The most distinctive residue of the site was an arginine, set in a short loop between helices of the target, a MerR family transcriptional regulator from Alphaproteobacteria. The binder was an antibody Fv. Every binding outcome, like every structure, was computed rather than measured.

Target sequence: MTREEFCSRLGIRSATLQLWTSEGWLLLDDTGSSSASLSEIDLARGQLIRHLGDEFGVNAEGIGIILDLLDQVHGLRSVLREVLQSSAARAER

Starting design: VH: QVQLQQWGAGLLKPSETLSLTCAVYGGSFSEGIISWIRQPPGKGLEWIGEINQSGYTNYNPSLKSRVTMSVDTSKNQFSLKVSSVTAADTAVYFCARMGFWYDSSSVWGKGTTVTVSS VL: QSVLTQPPSASGTPGQRVSISCSGSSSNSGIDDVWWYQQLPGTAPKLLIFNNKKRPSGVPDRFSGSKSGTSASLAISGLRSEDEADYYCAADDDSGDTDVFGTGTKVTVL

Here is the predicted structure of the unmutated complex.
Amino acid sequence: MTREEFCSRLGIRSATLQLWTSEGWLLLDDTGSSSASLSEIDLARGQLIRHLGDEFGVNAEGIGIILDLLDQVHGLRSVLREVLQSSAARAER
Amino acid sequence: QVQLQQWGAGLLKPSETLSLTCAVYGGSFSEGIISWIRQPPGKGLEWIGEINQSGYTNYNPSLKSRVTMSVDTSKNQFSLKVSSVTAADTAVYFCARMGFWYDSSSVWGKGTTVTVSS
Amino acid sequence: QSVLTQPPSASGTPGQRVSISCSGSSSNSGIDDVWWYQQLPGTAPKLLIFNNKKRPSGVPDRFSGSKSGTSASLAISGLRSEDEADYYCAADDDSGDTDVFGTGTKVTVL
């Protein structure tokens, strides 16, 4: 989706999106601006950012820490899943 | 907590350029967006525009041709310029963080009275 | 290009409930959240309500906000003399890039 569609669907201003990308809260997958497209995964991440700010009153530094920790948890879960699949394959034999 | 202090020239002649500055103090750097709002004497609030810390701006379409906002990130200072002023630009000018993150706090400067004399 | 229309004035006696309407807000949820501001004479506006009905810390619960269909409302219950002020609603316009303030309502305590 375009940047304008993303902002409209998320209910945020373009200045807010620009700030989130400059903070690294939304991870762009190309070298330029997000002119290619923003995904449904990006929308879900943006909804989380809004929820943390709107519902829980988390400040910008806290949001950044939470997002970093969530990314680390996701990475650890991916490694764990690979280890468990390797263990299951070994037990089959 | 975040605090806003504002200053600038308060008395102008027609055709001059209004120049105001808003400084952000307290906590981490600004949590995003500084807005400028004005209020003519005895009248309501008018949104002038907004700027984020990276210098990205949105302006009120009715004022866009005369308005320029900028940021000095090393000083956390945000500036407003309105060119070619007339008596219609006489107002109290506020800078504000208007809860753009939908957070529970809103912070406004105390206002700067600007008078355009004839 | 949205216009947020409020009644120019409202009044009540101490202890009464006063309601202020704000018309012209979009009924699309998610992008037309309504804020309410109180402006005491000679001061900057102060946020009373955000996200249609949420109160910031330190705002008394006698201030409440609601949104119904095509309009929003601010209610002040248990009216007090210190509530005498101007009240403004605010929302984004349909583009989402421009804030619009309501026309303002002067509340008088009789």

Antibody residues carry the prefix H: (heavy chain) or L: (light chain) and are numbered sequentially along each chain; target residues have no prefix. Each mutant was made from, and compared with, the working design, the best up to that point. The starting design could not be placed reliably on the target, so its contacts were unknown.

## Mutant 1

This mutant carried tyrosine in place of H:Glu50 (CDR-H2) and asparagine in place of H:Tyr102 (CDR-H3). The predicted effect was neutral, and the starting design was kept. The binding mode remained uncertain.

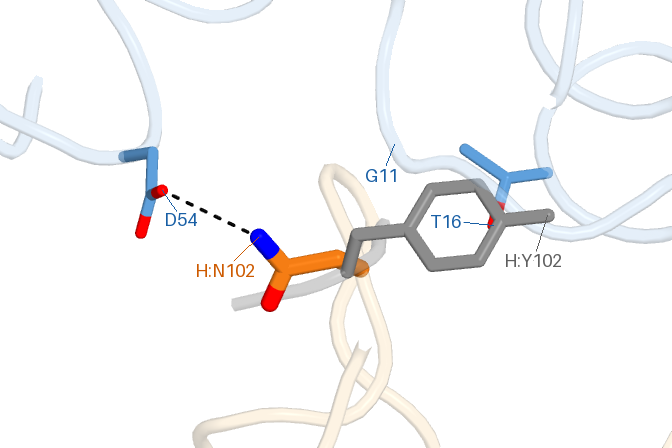
Asparagine in place of H:Tyr102 near Gly11, Thr16 and Asp54, with the old binder laid onto the new pose, the old side chain gray, the new orange and target residues blue. In every panel, a dashed line is a polar contact in that particular model; the discussion ignores those that don't recur across predictions.

## Mutant 2

The substitutions were valine in place of H:Ile33 (CDR-H1), methionine and leucine in place of H:Glu50 and H:Ser54 (CDR-H2), and tyrosine in place of L:Asp97 (CDR-L3). The calculation disfavored this more hydrophobic set, with no dependable structure to show why.

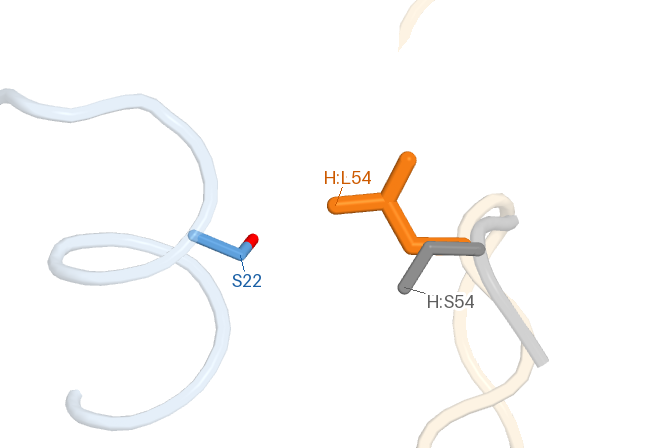
Leucine in place of H:Ser54 near Ser22, with the old binder overlaid on the new pose.

## Mutant 3

CDR-H2 received aspartate in place of both H:Glu50 and H:Asn52 and leucine in place of H:Asn58, while CDR-L1 received leucine in place of L:Ile31. The predicted effect was negative. No contacts could be assigned.

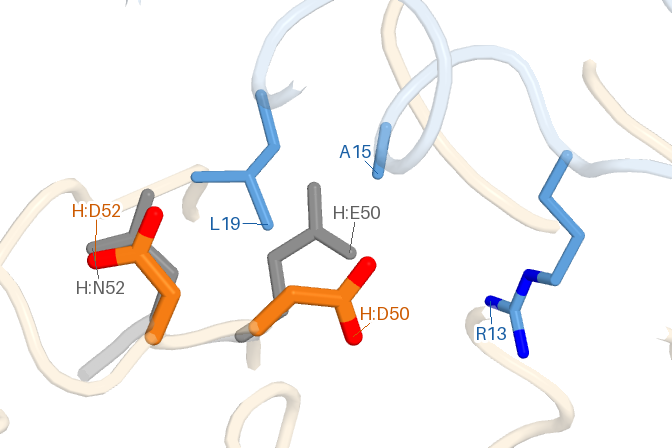
Aspartates in place of H:Glu50 and H:Asn52, overlaid in the new pose near Arg13, Ala15 and Leu19.

## Mutant 4

Tyrosine stood in place of both H:Glu50 and L:Asp92 (CDR-L3), with histidine in place of L:Ile31. The combination was disfavored, and the added rings left the antibody's position unresolved.

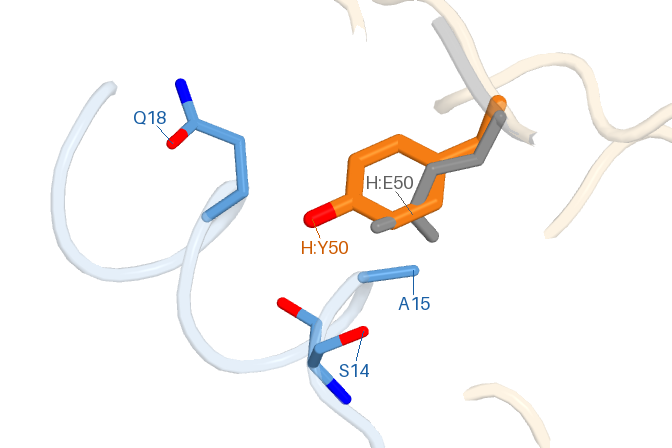
Tyrosine in place of H:Glu50, overlaid in the new pose near Ser14, Ala15 and Gln18.

## Mutant 5

The heavy chain took tyrosine in place of H:Glu31 (CDR-H1) and phenylalanine in place of H:Asn52. This exchange of polar for aromatic side chains had a negative predicted effect, which the uncertain model could not explain.

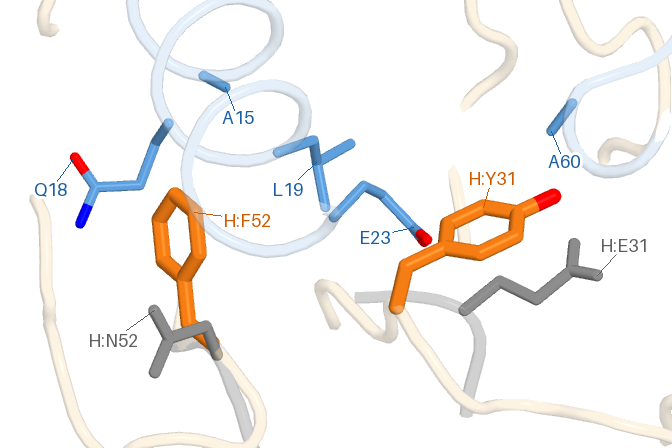
Tyrosine and phenylalanine in place of H:Glu31 and H:Asn52, overlaid in the new pose near Gln18, Leu19 and Glu23.

## Mutant 6

Isoleucine in place of H:Asp103 (CDR-H3) accompanied serine in place of both L:Asn51 (CDR-L2) and L:Asp97, and threonine in place of L:Asp99 (CDR-L3). Removing three negative charges left the prediction essentially unchanged, and the set was not retained.

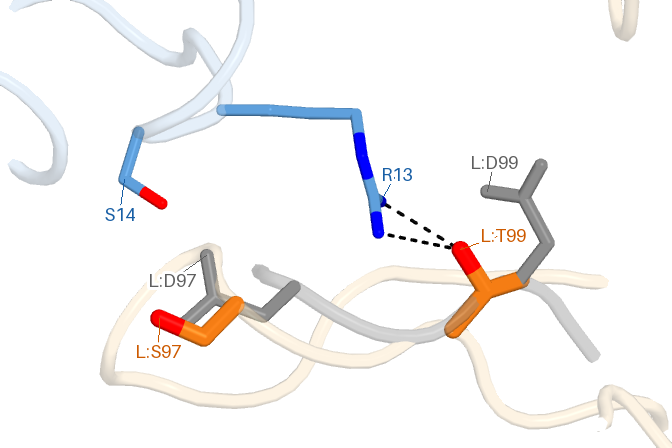
Serine and threonine in place of L:Asp97 and L:Asp99, with Arg13 and Ser14.

## Mutant 7

This mutant had serine in place of H:Tyr56 (CDR-H2), aspartate in place of H:Asn58, and glutamine in place of both H:Phe100 (CDR-H3) and L:Asp97. It was disfavored by the calculation. Without a trustworthy pose, the cost could not be traced to either lost ring.

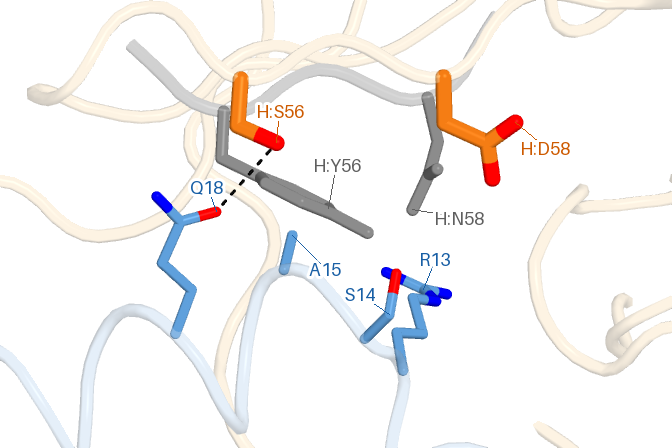
Serine and aspartate in place of H:Tyr56 and H:Asn58, with Arg13, Ser14, Ala15 and Gln18.

## Mutant 8

Tryptophan in place of H:Asn58 was combined with histidine in place of L:Asn51 and glutamine in place of L:Asp99. The predicted effect was negative, and the interface stayed undefined.

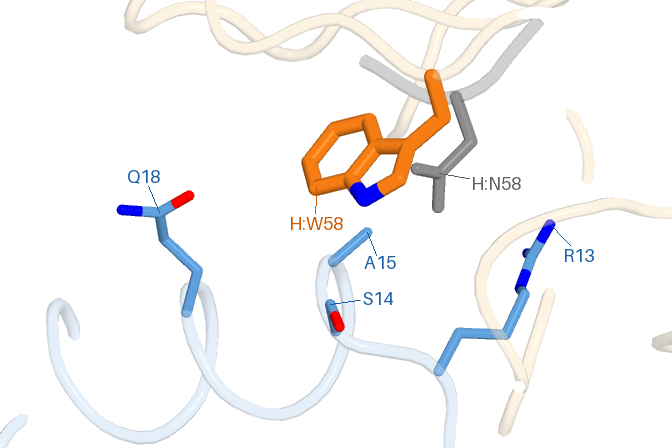
Tryptophan in place of H:Asn58, with Arg13, Ser14, Ala15 and Gln18.

## Mutant 9

Threonine stood in place of H:Ser54 and leucine in place of L:Asp92. The calculation favored the pair, and this mutant became the working design. Contacts could now be assigned: H:Thr54 lay against Gln18 and hydrogen-bonded to it, while L:Leu92 rested on Arg13. Both added nonpolar surface that probably suited the aliphatic stems of these long target side chains, although neither substitution was tested alone.

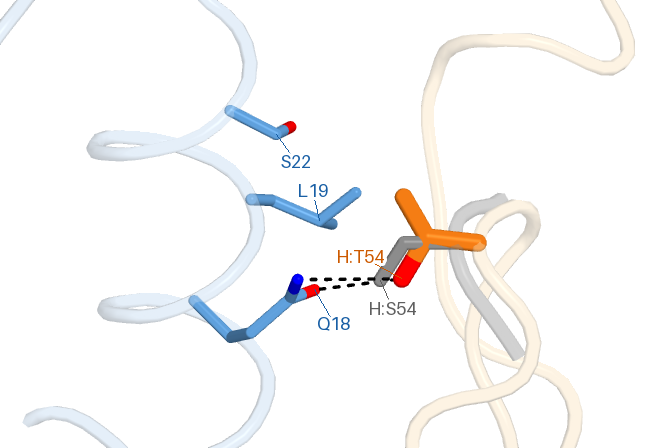
Threonine in place of H:Ser54, with Gln18, Leu19 and Ser22.

## Mutant 10

CDR-H3 received proline in place of H:Phe100, serine in place of H:Tyr102 and asparagine in place of H:Asp103. The phenylalanine had contacted Leu19, Trp25 and Ala60, the tyrosine had leaned on Arg13, and the aspartate had lacked a consistent partner.

The predicted effect was positive, and all three were carried forward. H:Pro100 only grazed Thr16 and Trp20, and H:Ser102 made no lasting contact. H:Asn103, however, hydrogen-bonded to the Gly11 backbone and, through its own backbone, to Arg13. Nearby, H:Met98 met Arg13 and the H:Trp101 backbone bonded to Arg50. A reseated loop may have outweighed the lost aromatic packing.

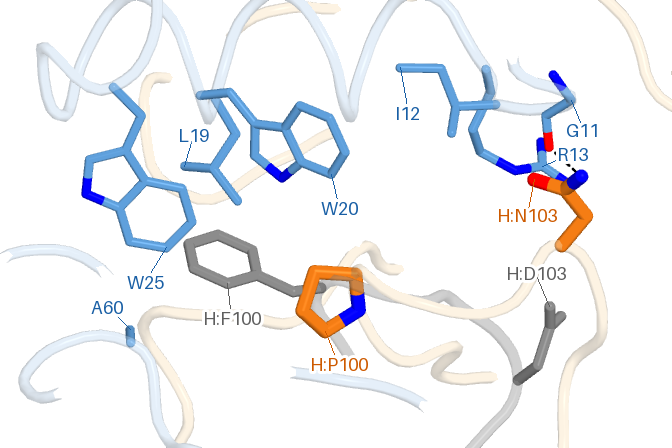
Proline and asparagine in place of H:Phe100 and H:Asp103, with Gly11, Arg13, Leu19, Trp20 and Trp25.

## Mutant 11

Aspartate was put in place of both H:Pro100, which had grazed Thr16 and Trp20, and L:Leu92, which had rested on Arg13. The mutant was disfavored. H:Asp100 hydrogen-bonded to Thr16 and L:Asp92 formed a salt bridge with Arg13, but H:Met98 left Arg13, and H:Trp101 traded its Arg50 and Gly53 contacts for Thr16. The new polar pairings apparently did not repay the disturbance to CDR-H3.

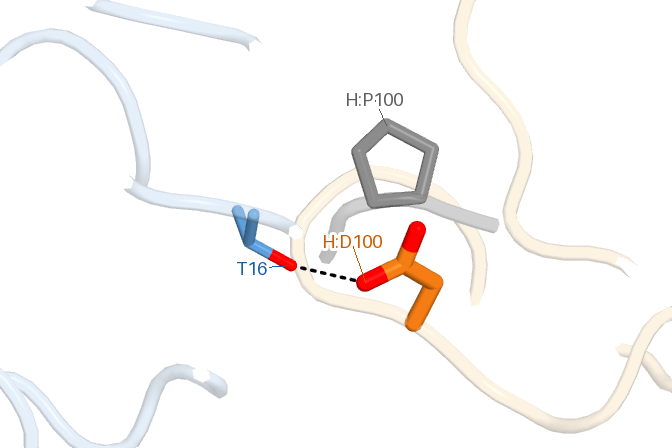
Aspartate in place of H:Pro100, overlaid in the new pose near Thr16.

## Mutant 12

The substitutions were threonine in place of H:Asn52, phenylalanine in place of H:Trp101, arginine in place of L:Asp32 (CDR-L1) and valine in place of L:Asp94 (CDR-L3). The asparagine had bonded to Gln18 and the Ala15 backbone. Besides its Arg50 bond, the tryptophan had contacted Trp20, Trp25, Ile49, Gly53, Asp54 and Ile63. Neither aspartate had engaged the target consistently.

The calculation favored this set, which entered the working design. H:Thr52 kept the Gln18 bond and packed against Ala15 and Leu19, whereas H:Phe101 retained only Gly53 and Ile63. L:Arg32 lay on Gly11 and bonded to the backbones of Ser8 and Arg9, and L:Val94 met Ser8. L:Asn51 gained a hydrogen bond to Asp54 and L:Asp97 one to the Ser14 backbone, while H:Asn58 and L:Gly96 lost theirs to Ser14. Broader light-chain involvement plausibly contributed.

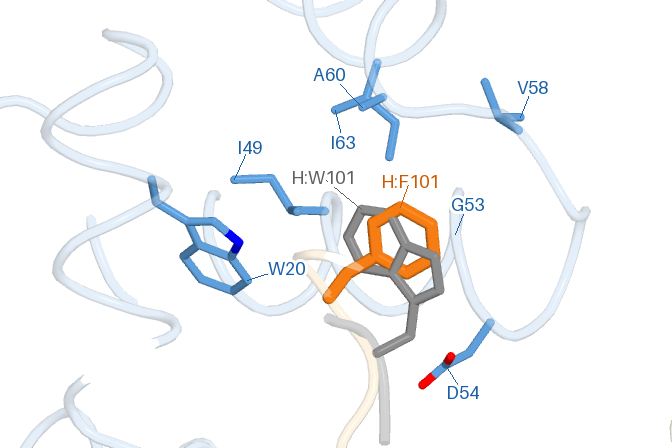
Phenylalanine in place of H:Trp101, with Trp20, Ile49, Gly53, Asp54 and Ile63.

## Mutant 13

Asparagine stood in place of both H:Ser30 (CDR-H1) and H:Tyr56, serine in place of H:Thr52, and arginine in place of H:Asn58. The tyrosine had covered Ser14, Ala15 and Gln18, bonding to Ser14, and the threonine had engaged Ala15, Gln18 and Leu19. H:Ser30 and H:Asn58 had merely brushed Glu23 and Ser14, respectively.

The predicted effect was strongly negative. Although H:Asn56 bonded to Gln18 and H:Arg58 to Ser14, H:Asn30 and H:Ser52 made only faint contacts, and H:Glu50 parted from Ala15. The smaller side chains at H:52 and H:56 probably left the surface around Ala15 poorly covered.

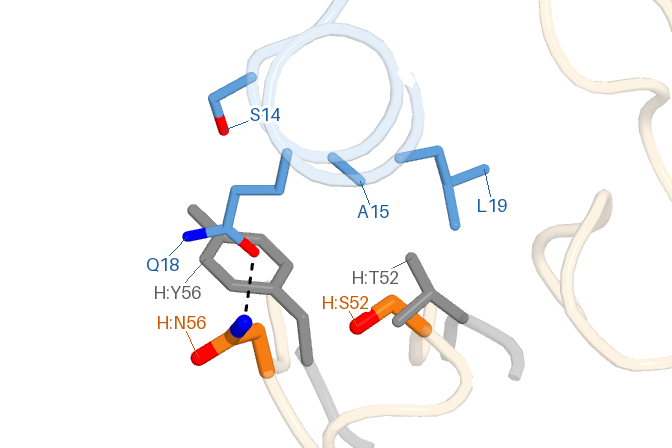
Asparagine and serine in place of H:Tyr56 and H:Thr52, with Ser14, Ala15, Gln18 and Leu19.

## Mutant 14

This mutant had serine in place of H:Gly32 (CDR-H1), which had skimmed Leu19, and arginine in place of H:Ser102, by then lightly touching Thr16 and Asp54. The calculation disfavored it. H:Ser32 still only skimmed Leu19, but H:Arg102 lay close to Arg13, suggesting charge repulsion. H:Ile33 and H:Met98 both lost contact with Arg13, and H:Thr52 lost its Gln18 bond.

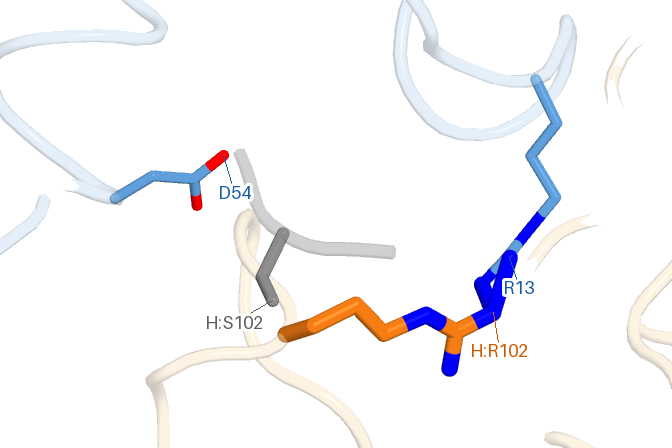
Arginine in place of H:Ser102, with Arg13 and Asp54.

## Mutant 15

Glycine in place of H:Glu31 and histidine in place of H:Gln53 (CDR-H2) accompanied threonine in place of H:Met98 and lysine in place of L:Arg32. The glutamate had contacted Ala60, the methionine Arg13, and the arginine Ser8, Arg9 and Gly11; the glutamine had brushed Leu19, Ser22 and Glu23.

The predicted effect was neutral, so the working design stood. The new residues touched the target faintly at most, and a salt bridge between L:Lys54 and Glu55 disappeared. The contacts did not explain why these losses were tolerated.

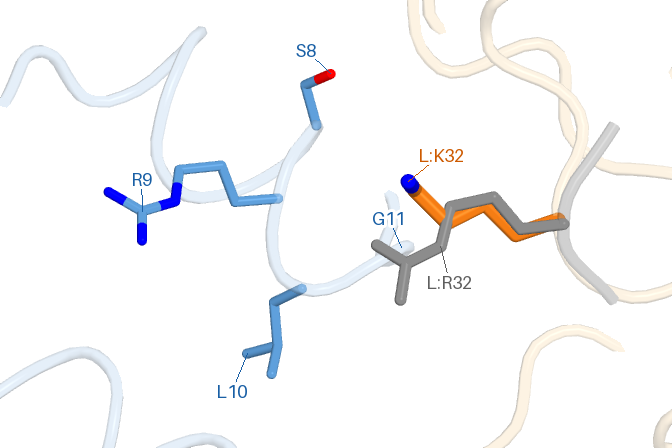
Lysine in place of L:Arg32, with Ser8, Arg9, Leu10 and Gly11.

## Mutant 16

The heavy chain took leucine in place of H:Glu31, phenylalanine in place of H:Gly32, histidine in place of H:Gln53 and tyrosine in place of H:Ser104 (CDR-H3). The glutamate had rested on Ala60, the glycine and glutamine had made marginal contacts around Leu19, and the serine had no regular partner.

The predicted effect was positive, and all four were retained. H:Leu31 settled against Leu19, Glu23 and Trp25, and H:Tyr104 hydrogen-bonded to Asp54, while H:Phe32 and H:His53 scarcely reached Leu19. The leucine's fit to a largely hydrophobic patch and the tyrosine's longer reach were the likeliest contributors.

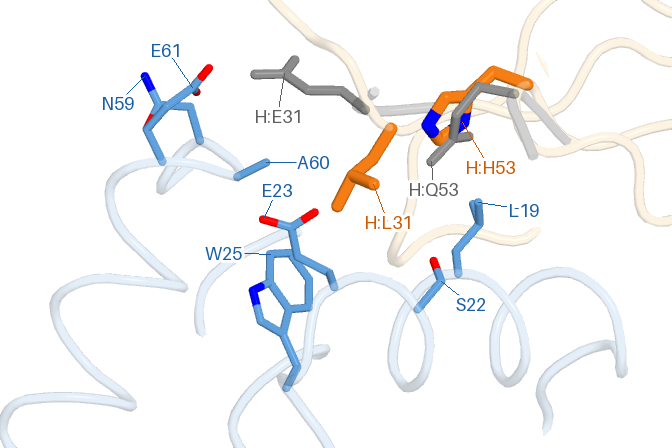
Leucine and histidine in place of H:Glu31 and H:Gln53, with Leu19, Glu23, Trp25 and Ala60.

## Mutant 17

Glutamate stood in place of H:Met98, which had flanked Arg13, and histidine in place of H:Phe101, by then nestled among Trp25, Ile49, Gly53, Ala60 and Ile63. The calculation showed no clear preference, and neither was kept. H:Glu98 formed a salt bridge with Arg13. H:His101 kept Ile49 and Gly53 and bonded to Asp54 and, through its backbone, Arg50. Polar gains may have balanced the cost of burying more polar groups.

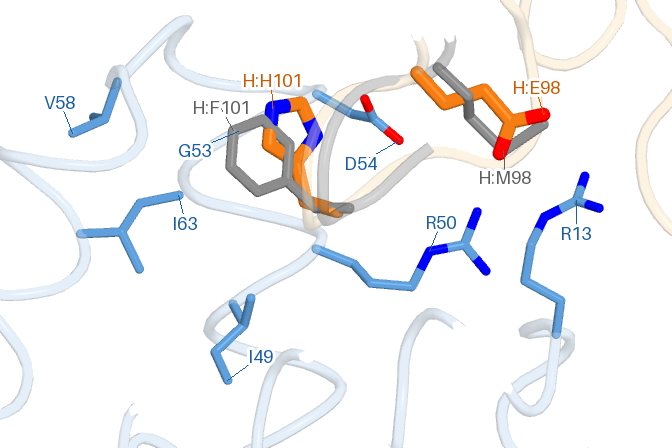
Histidine and glutamate in place of H:Phe101 and H:Met98, with Arg13, Ile49, Arg50 and Asp54.

## Mutant 18

Tyrosine in place of H:Phe101, in the same hydrophobic patch, was paired with lysine in place of L:Arg32, which had bonded to the Ser8 and Arg9 backbones. The prediction hardly moved, leaving the working design unchanged. H:Tyr101 contacted Gly53 and Ile63 and bonded to the Val58 backbone and, through its own, to Arg50, whereas L:Lys32 lost the arginine's bonds. Gains and losses may have cancelled, or each may have been small.

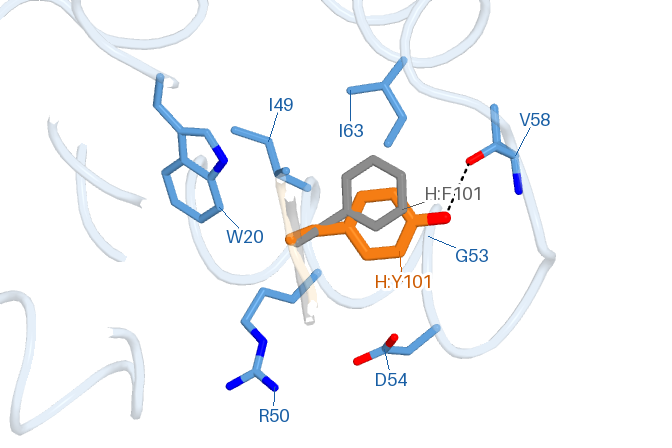
Tyrosine in place of H:Phe101, with Arg50, Gly53, Val58 and Ile63.

## The resulting design

Mutant 16, which inherited the substitutions of mutants 9, 10 and 12, was the best overall. The calculation strongly favored it over the starting design and modelled its interface with confidence.

Final design: VH: QVQLQQWGAGLLKPSETLSLTCAVYGGSFSLFIISWIRQPPGKGLEWIGEITHTGYTNYNPSLKSRVTMSVDTSKNQFSLKVSSVTAADTAVYFCARMGPFSNYSSVWGKGTTVTVSS VL: QSVLTQPPSASGTPGQRVSISCSGSSSNSGIRDVWWYQQLPGTAPKLLIFNNKKRPSGVPDRFSGSKSGTSASLAISGLRSEDEADYYCAALDVSGDTDVFGTGTKVTVL

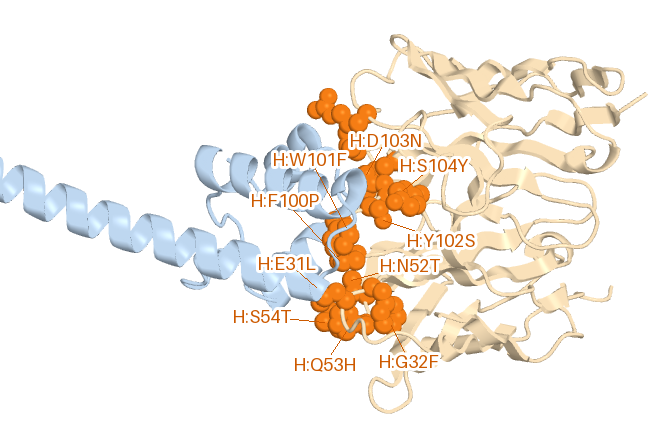
The final complex, with the target pale blue, the binder pale orange and side chains differing from the start as orange spheres.

The predictions favored a binder that enclosed Arg13, with carboxylates at H:Glu50 and L:Asp99 pairing with its charge and the nonpolar H:Ile33, H:Met98 and L:Leu92 alongside. H:Asn103 and L:Asp97 supplied hydrogen bonds to the stretch from Gly11 to Ser14. Along the following helix, the favored designs combined packing with hydrogen bonding through H:Thr52, H:Thr54 and H:Tyr56, and the best added hydrophobic H:Leu31 over Leu19 and Trp25. A ring at H:101 occupied the patch around Gly53, with phenylalanine, histidine and tyrosine comparable in the combinations tried, while polar H:Tyr104 and L:Asn51 bonded to Asp54.

The predictions disfavored combinations that brought positive charge next to Arg13, shrank H:Thr52 and H:Tyr56, or put aspartates at H:100 and L:92. An added salt bridge or hydrogen bond did not by itself ensure better predicted binding, particularly where existing packing was lost.